# Minibinder against UPF0235 protein C4532_01160

The target is UPF0235 protein C4532_01160, a bacterial protein, and the sequence below may be one domain of it. The binder is a helical minibinder of 88 residues. Structures and effects alike are computed, the effects from interface scores, and nothing here has been measured by experiment.

Target sequence: MAYLQGTEQGTVVNVRVQPRSSVNGVAGVADDCLKVRVNAPPIEGAANEACRELLAKAFGIGKARVEILSGSKSRTKRILLKNLDEGTASDRIARLLQEYRPKR

Starting design: SEFAESLRLMEQRKRALQRILDFLDRNAPDAEKRREAMRAAEEVRRRLESDPRFQSEELRRQRAQLYSILRSISEVVREGEAAEAAAQ

A model of the two together, with the target as the first chain:
């Protein structure tokens, strides 16, 4: 998966955030990024926390294991899923992506 | 060989810690299960630190991986404790 990369510390996810959405959710894959919608005000702390909670739920891990590596003030973020191997991460998100109706 | 055996044992420890972390992810709201996970993790830490075979420079990367998982276990436990305290 181009949006997932395994490392010794876990799996890095390239994420594109659509803030100020009516719902939180995984919104598909585009441009080598996992697209996510967050319902949070457009301030750094709120959107970042909503993103961490969404990814924790989507990948089935505790929120403490989700760390924003870069892009805290950007819609495009690199996020580490600590100690989650790429194969497991891929399996867990693939089911969610099959339920999402992909556009484009 | 001794090095190959040490690698195998460290991989076994890594898988054990990963199972503990997975258990904790599913059970972190339960204080008794958080304590159970922490006790199991500390036993693995003790065995890692007490065996001279695992202290060599050649195994530095493998040790770092184990400590990274131990750190994640502690962080999830602390998150669960904080959530419990806030609910009171």
């Amino acid at each position: 998966m181009a949006y997932l990369q395994g490392t010794e510390q876990g799996t890095v996810v390239n994420v594109r955030v659509q803030p100020r959405s009516s719902v939180n959710g995984v919104a598909g894959v585009a441009d080598d990024c996992l697209k996510v919608r967050v319902n949070a005000p457009p301030i750094e702390g709120a959107a970042n926390e909503a993103c961490r909670e969404l990814l924790a739920k989507a990948f089935g891990i505790g929120k403490a294991r989700v760390e924003i590596l870069s892009g805290s003030k950007s819609r495009t973020k690199r996020i580490l899923l600590k100690n989650l191997d790429e194969g497991t991460a891929s399996d867990r998100i693939a089911r969610l992506l099959q339920e999402y109706r992909p556009k484009r | 060989s001794e090095f190959a055996e040490s690698l195998r044992l460290m991989e076994q420890r890594k898988r054990a810690l990963q199972r503990i972390l997975d258990f904790l992810d599913r059970n972190a709201p339960d204080a008794e299960k958080r304590r159970e996970a922490m006790r199991a993790a500390e036993e693995v830490r003790r065995r890692l630190e007490s065996d001279p075979r695992f202290q060599s420079e050649e195994l530095r990367r493998q040790r770092a991986q184990l400590y990274s998982i131990l750190r994640s276990i502690s962080e999830v436990v602390r998150e669960g404790e904080a959530a419990e305290a806030a609910a009171q």

## The starting design and how it sits

The binder meets the target with two of its helices, the first and the third. The target offers a largely basic surface: K63, A64, R65 and R92 in helices, K82 in a strand, and E8, G60, I61, G62 and N83 in loops.

From helix 1, the binder's L21 rests against target R65. D25 forms a salt bridge with R65, hydrogen-bonds through its side chain to the backbone of G62, and touches I61. From helix 3, R61 pairs with target E8 and E75 with K82, both as salt bridges. S68 and S72 hydrogen-bond to N83, S68 through its backbone as well as its side chain. I69 sits against N83 and V76 against R65. E79 contacts K63 and A64, and its side chain hydrogen-bonds to their backbone.

Each mutant below carries one new mutation on the incumbent, the best design so far. At first, that is the starting design.

## I69→V

When I69→V is introduced into the incumbent, predicted binding to the target declines by a wide margin. In the incumbent, I69 on helix 3 lies against target N83. The model cannot place the mutant with confidence, so no new contact can be read. Valine is also nonpolar but one carbon smaller, and probably fills the space beside N83 less well. The incumbent is unchanged.

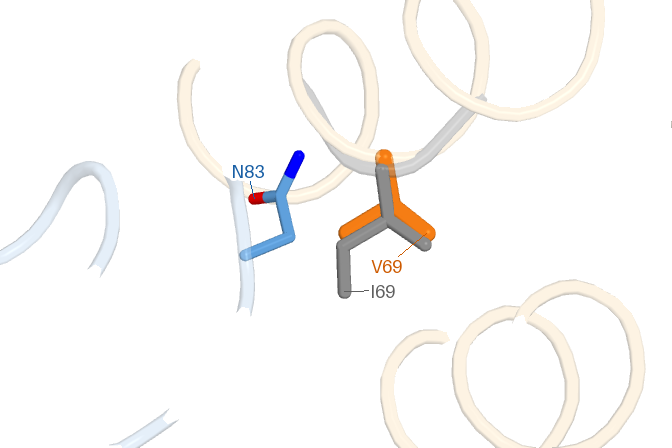
Close-up of I69→V, with the old side chain in gray, the new one in orange and target residue N83 in blue. Each close-up shows one of several predicted models, with close polar atoms joined by dashes; some don't hold up in repeat predictions, and the text doesn't count them.

## E75→I

Computed for E75→I: much weaker binding to the target. E75, on helix 3, forms a salt bridge with target K82. Isoleucine has no charge and cannot replace that bond, which likely leaves the lysine without its partner. The mutant's placement is too uncertain to show what position 75 does instead. The starting design remains the incumbent.

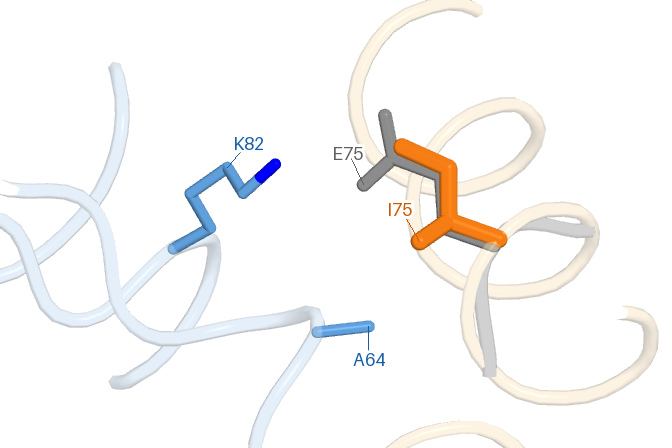
Close-up of E75→I, laid onto the earlier design's pose, with target residues A64 and K82.

## R61→T

The predicted grip of the R61→T mutant on the target loosens, plainly but not drastically. R61 sits on helix 3, where it packs against target E8 and forms a salt bridge with it. T61 makes no lasting contact with the target. Threonine is shorter and uncharged, so the loss of the attraction to E8 is a reasonable explanation. The mutation is not carried forward.

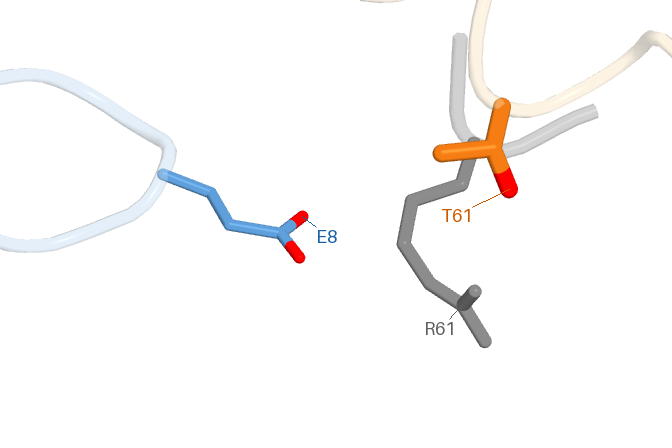
Close-up of R61→T, with target residue E8.

## E79→R

Summary line: E79→R and predicted binding to the target. Direction: downward, and steeply. The side chain of E79, on helix 3, hydrogen-bonds to the backbone of target K63 and A64 and lies against both residues. For the arginine mutant, the model offers no placement it trusts. The mutation swaps a negative charge for a positive one next to a lysine, so repulsion from K63 probably contributes. The incumbent stays as it is.

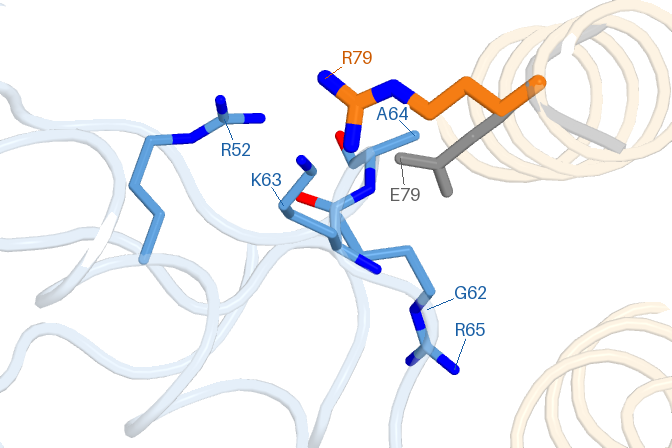
Close-up of E79→R, laid onto the earlier design's pose, with target residues R52, G62, K63, A64 and R65.

## V76→T

When introduced into this binder, V76→T is predicted to impair binding to the target severely. V76 is a helix 3 residue that rests against target R65. Threonine is close to valine in size but carries a hydroxyl group, so the added polarity may suit this contact poorly. That remains tentative, because the mutant's pose is not reliable enough to show its contacts. The starting design is still the incumbent.

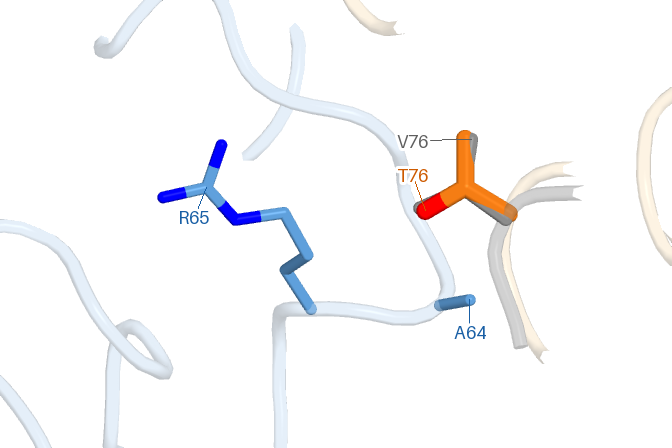
Close-up of V76→T, with target residues A64 and R65.

## E75→D

Next to the incumbent, the E75→D mutant is predicted to bind the target better. The salt bridge between binder residue 75 and target K82 is present before and after. Aspartate keeps the negative charge on a side chain one carbon shorter, which fits with the bond surviving. The contacts do not show why the shorter acid should be an improvement. The mutation is carried forward, and the incumbent now has D75.

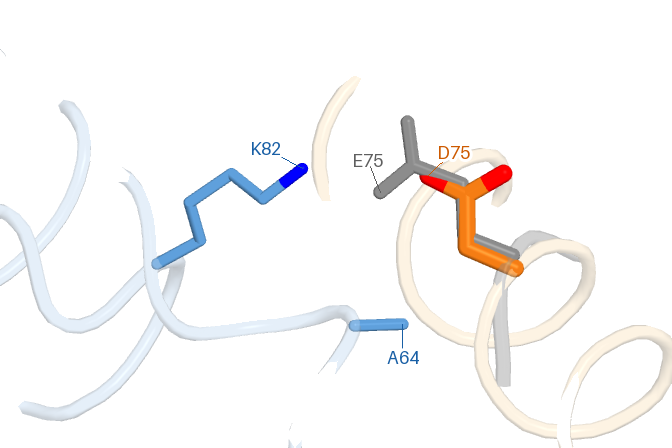
Close-up of E75→D, with target residues A64 and K82.

## I69→V with D75 in place

When I69→V is introduced into the new incumbent, predicted binding to the target again declines strongly. This time the pose can be read: V69 still lies against target N83, as I69 does. Elsewhere, the binder's R26 ends up near target R92, two positive charges that should repel each other. That repulsion and the smaller side chain may both contribute, but the contacts do not settle how much each matters. The incumbent keeps I69.

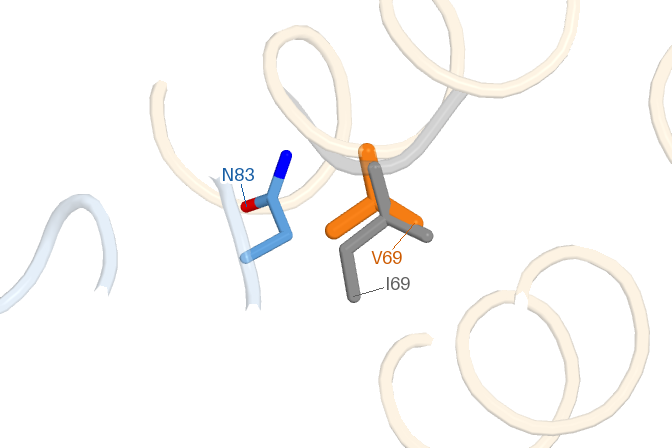
Close-up of I69→V on the design carrying D75, with target residue N83.

## Q18→L

Computed for Q18→L: tighter binding to the target. Q18, on helix 1, hydrogen-bonds through its side chain to the backbone of target N83. Leucine cannot do this, and L18 has only marginal contact with N83. In the same model, however, the binder's D22 gains a salt bridge with target R92. This attraction between opposite charges may more than offset the lost hydrogen bond. The mutation is kept, so the incumbent now carries D75 and L18.

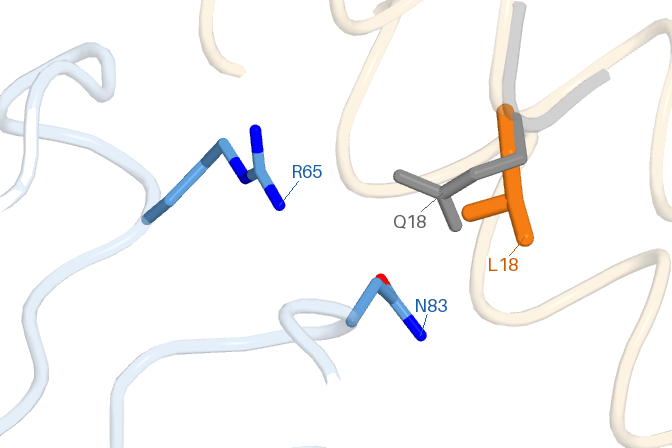
Close-up of Q18→L, with target residues R65 and N83.

## L21→Q

The predicted grip of the L21→Q mutant on the target loosens greatly. L21, on helix 1, makes a nonpolar contact with target R65. Glutamine is similar in length but polar, and probably makes a poorer partner for the nonpolar part of the arginine side chain. The mutant's placement is uncertain, so its own contacts cannot be described. The incumbent is unchanged.

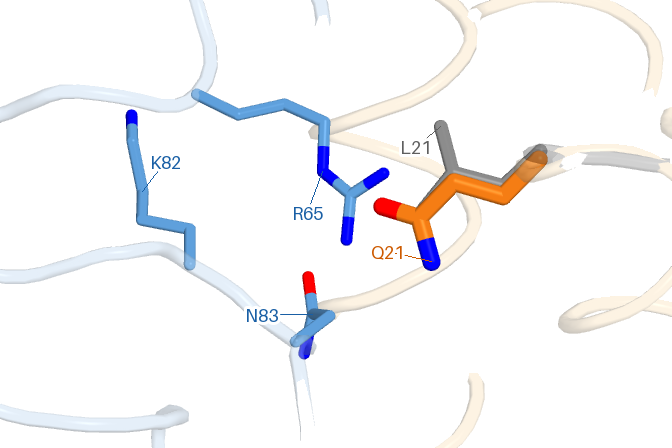
Close-up of L21→Q, laid onto the earlier design's pose, with target residues R65, K82 and N83.

## V77→A

Summary line: V77→A and predicted binding to the target. Direction: upward. Residue 77 is on helix 3, but neither the valine nor the alanine that replaces it holds any lasting contact with the target. Alanine is smaller and still nonpolar. The interface contacts give no reason for the gain, so any benefit must come from something they do not capture. The incumbent now carries D75, L18 and A77.

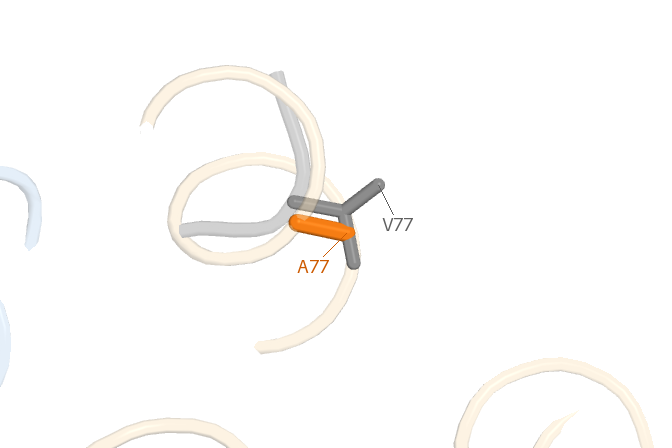
Close-up of V77→A, with no target residue close enough to be drawn.

## L21→Q with A77 in place

When introduced into this binder, L21→Q is predicted to impair binding to the target, again by a wide margin. Here the contacts are visible. Q21 still lies against target R65 and adds a hydrogen bond to it, while the binder's V76 gains contact with G62. In exchange, S72 loses its hydrogen bond to N83. That loss may contribute, though it hardly seems enough to explain so large a drop. The incumbent keeps L21.

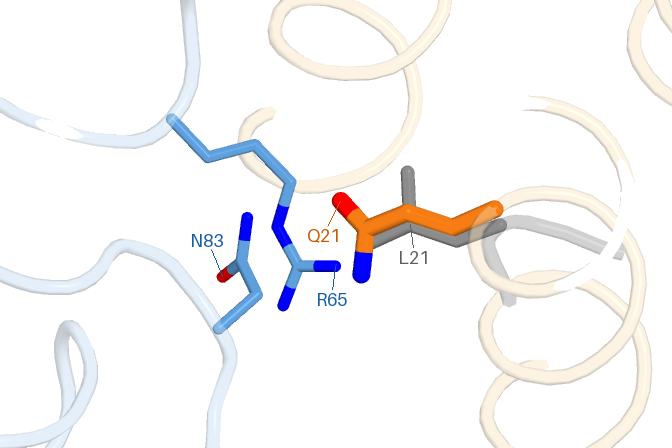
Close-up of L21→Q on the design carrying A77, with target residues R65 and N83.

## L21→D

Next to the incumbent, the L21→D mutant is predicted to bind the target far worse. On charge alone, an aspartate facing target R65 might look attractive. But it is smaller than leucine and gives up the nonpolar contact, which may matter more here. The model does not settle on a trustworthy pose, so whether D21 ever pairs with R65 is unknown. L21 stays.

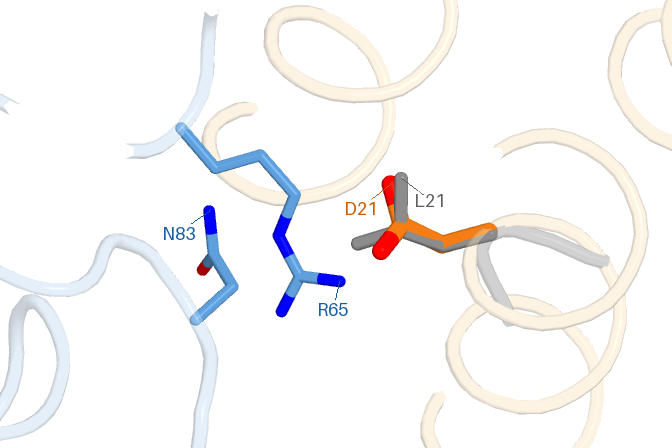
Close-up of L21→D, laid onto the earlier design's pose, with target residues R65 and N83.

## E79→R with D75, L18 and A77 in place

When E79→R is introduced into the current incumbent, predicted binding to the target declines sharply, as it did in the starting design. The glutamate's side-chain hydrogen bonds to the backbone of K63 and A64 are again what is at stake. The arginine mutant again lacks a dependable pose. Placing a positive charge beside K63 remains the likeliest problem. The incumbent keeps E79.

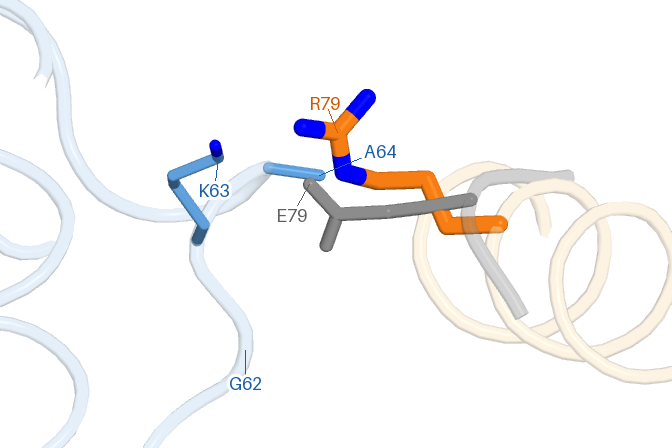
Close-up of E79→R on the design carrying D75, L18 and A77, with target residues G62, K63 and A64.

## D25→K

Computed for D25→K: far weaker binding to the target. D25, on helix 1, does several jobs at once: a salt bridge with target R65, a side-chain hydrogen bond to the backbone of G62, and contact with I61. Lysine reverses the charge, so attraction to R65 probably becomes repulsion. No reliable pose emerges for the mutant. The incumbent keeps D25.

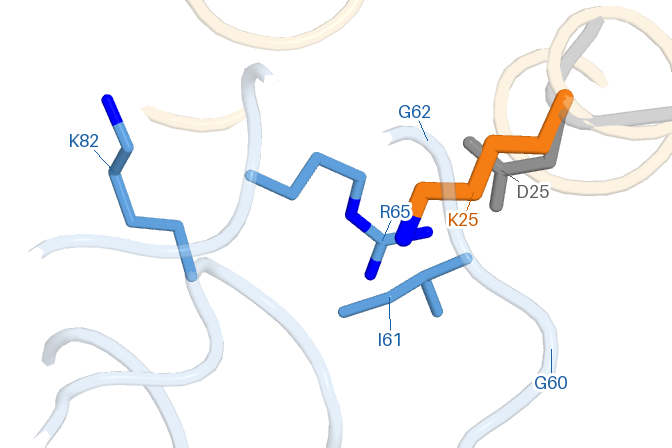
Close-up of D25→K, laid onto the earlier design's pose, with target residues G60, I61, G62, R65 and K82.

## L18→P

The predicted grip of the L18→P mutant on the target loosens, by a plain rather than a large amount. L18 has only a slight contact with target N83, and P18 has no lasting one. So little contact is lost that the cause may lie in the binder itself: proline fits poorly within a helix, and this position is in helix 1. The incumbent keeps L18.

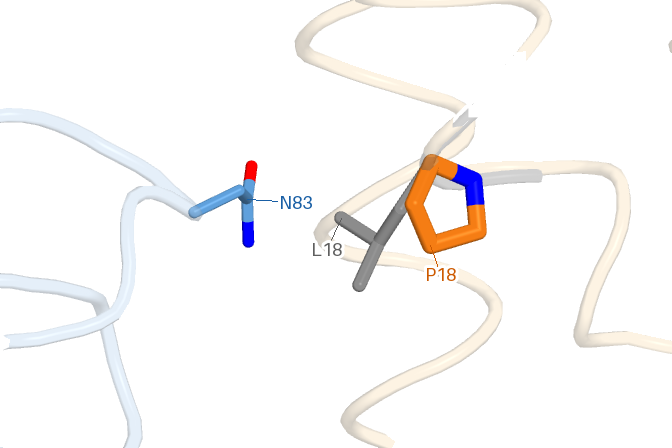
Close-up of L18→P, with target residue N83.

## I69→M

Summary line: I69→M and predicted binding to the target. Direction: downward, by a large margin. M69 still lies against target N83, and the binder's Q65 even gains a side-chain hydrogen bond to the backbone of E8. The listed contacts therefore do not explain the decline. Methionine is nonpolar like isoleucine but unbranched and more flexible, which may make it a looser fit. The incumbent keeps I69.

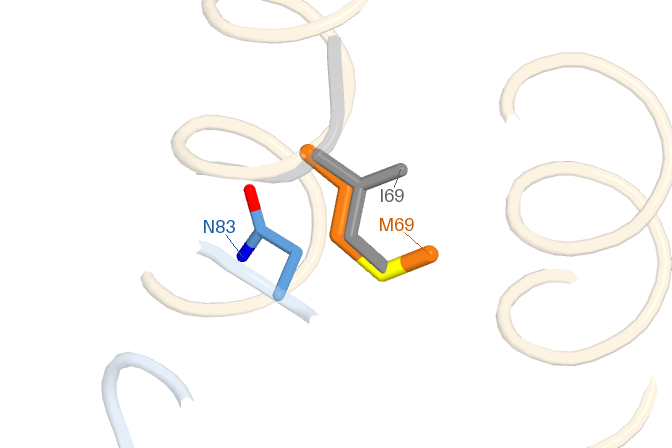
Close-up of I69→M, with target residue N83.

## L21→F

When introduced into this binder, L21→F is predicted to impair binding to the target severely. Phenylalanine is nonpolar, as leucine is, so polarity cannot be the problem here. Its aromatic ring is bulkier, and may not fit in the space beside target R65. The uncertain pose leaves that unconfirmed. The incumbent keeps L21.

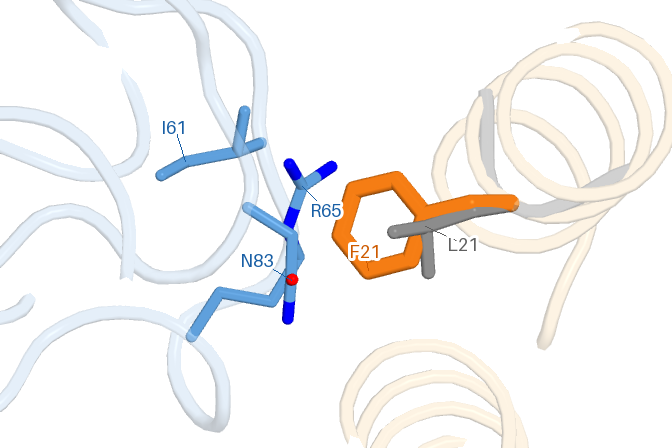
Close-up of L21→F, laid onto the earlier design's pose, with target residues I61, R65 and N83.

## The final design

The best design is the starting binder with E75→D, Q18→L and V77→A. It is predicted to bind far better than the starting design, and its modelled interface is confident. The original contacts largely persist, D75 holds K82, and D22 now pairs with R92. The side-chain hydrogen bond from Q18 is gone.

Final design: SEFAESLRLMEQRKRALLRILDFLDRNAPDAEKRREAMRAAEEVRRRLESDPRFQSEELRRQRAQLYSILRSISDVAREGEAAEAAAQ

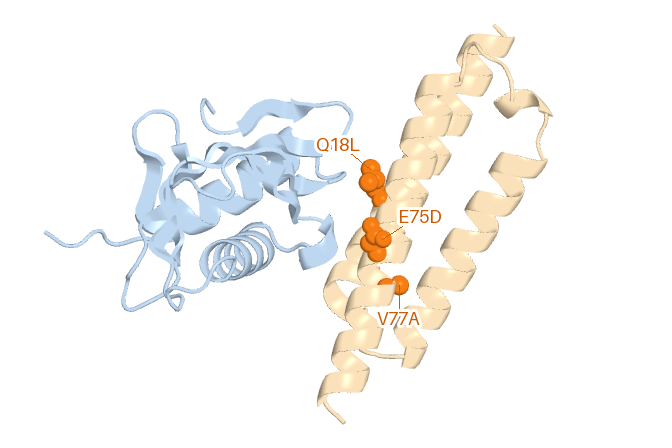
The whole final complex, with the target in pale blue, the binder in pale orange and the side chains that differ from the start shown as orange spheres.

## What this target wants from a binder

The predictions favor acidic side chains facing the target's basic residues. Position 25 needs its aspartate, near R65 and G62, rather than a lysine. Position 79 needs its glutamate, near K63 and A64, rather than an arginine. Position 75 needs an acid for K82, with aspartate preferred to glutamate and isoleucine strongly disfavored. D22 appears useful opposite R92, but it was never varied. At E8 the charges are reversed, and arginine at position 61 is favored over threonine.

Between these charges, the predictions favor closely fitted nonpolar residues. Position 21 wants leucine: glutamine, aspartate and phenylalanine all fare much worse, so neither added polarity nor added bulk is tolerated. Position 69 wants isoleucine over valine or methionine, even where contact with N83 survives. Position 76 favors valine over threonine. S68 and S72 hydrogen-bond to N83 and look worth keeping, though neither was tested.

At position 18, leucine is favored over both glutamine and proline, despite touching the target so little. At position 77, alanine is favored over valine for reasons the contacts do not reveal. The main things to avoid are positive charge near K63 or R65, loss of the acid facing K82, and proline within helix 1. A gained hydrogen bond is also no guarantee: Q21 gains one to R65 and is still predicted to bind far worse.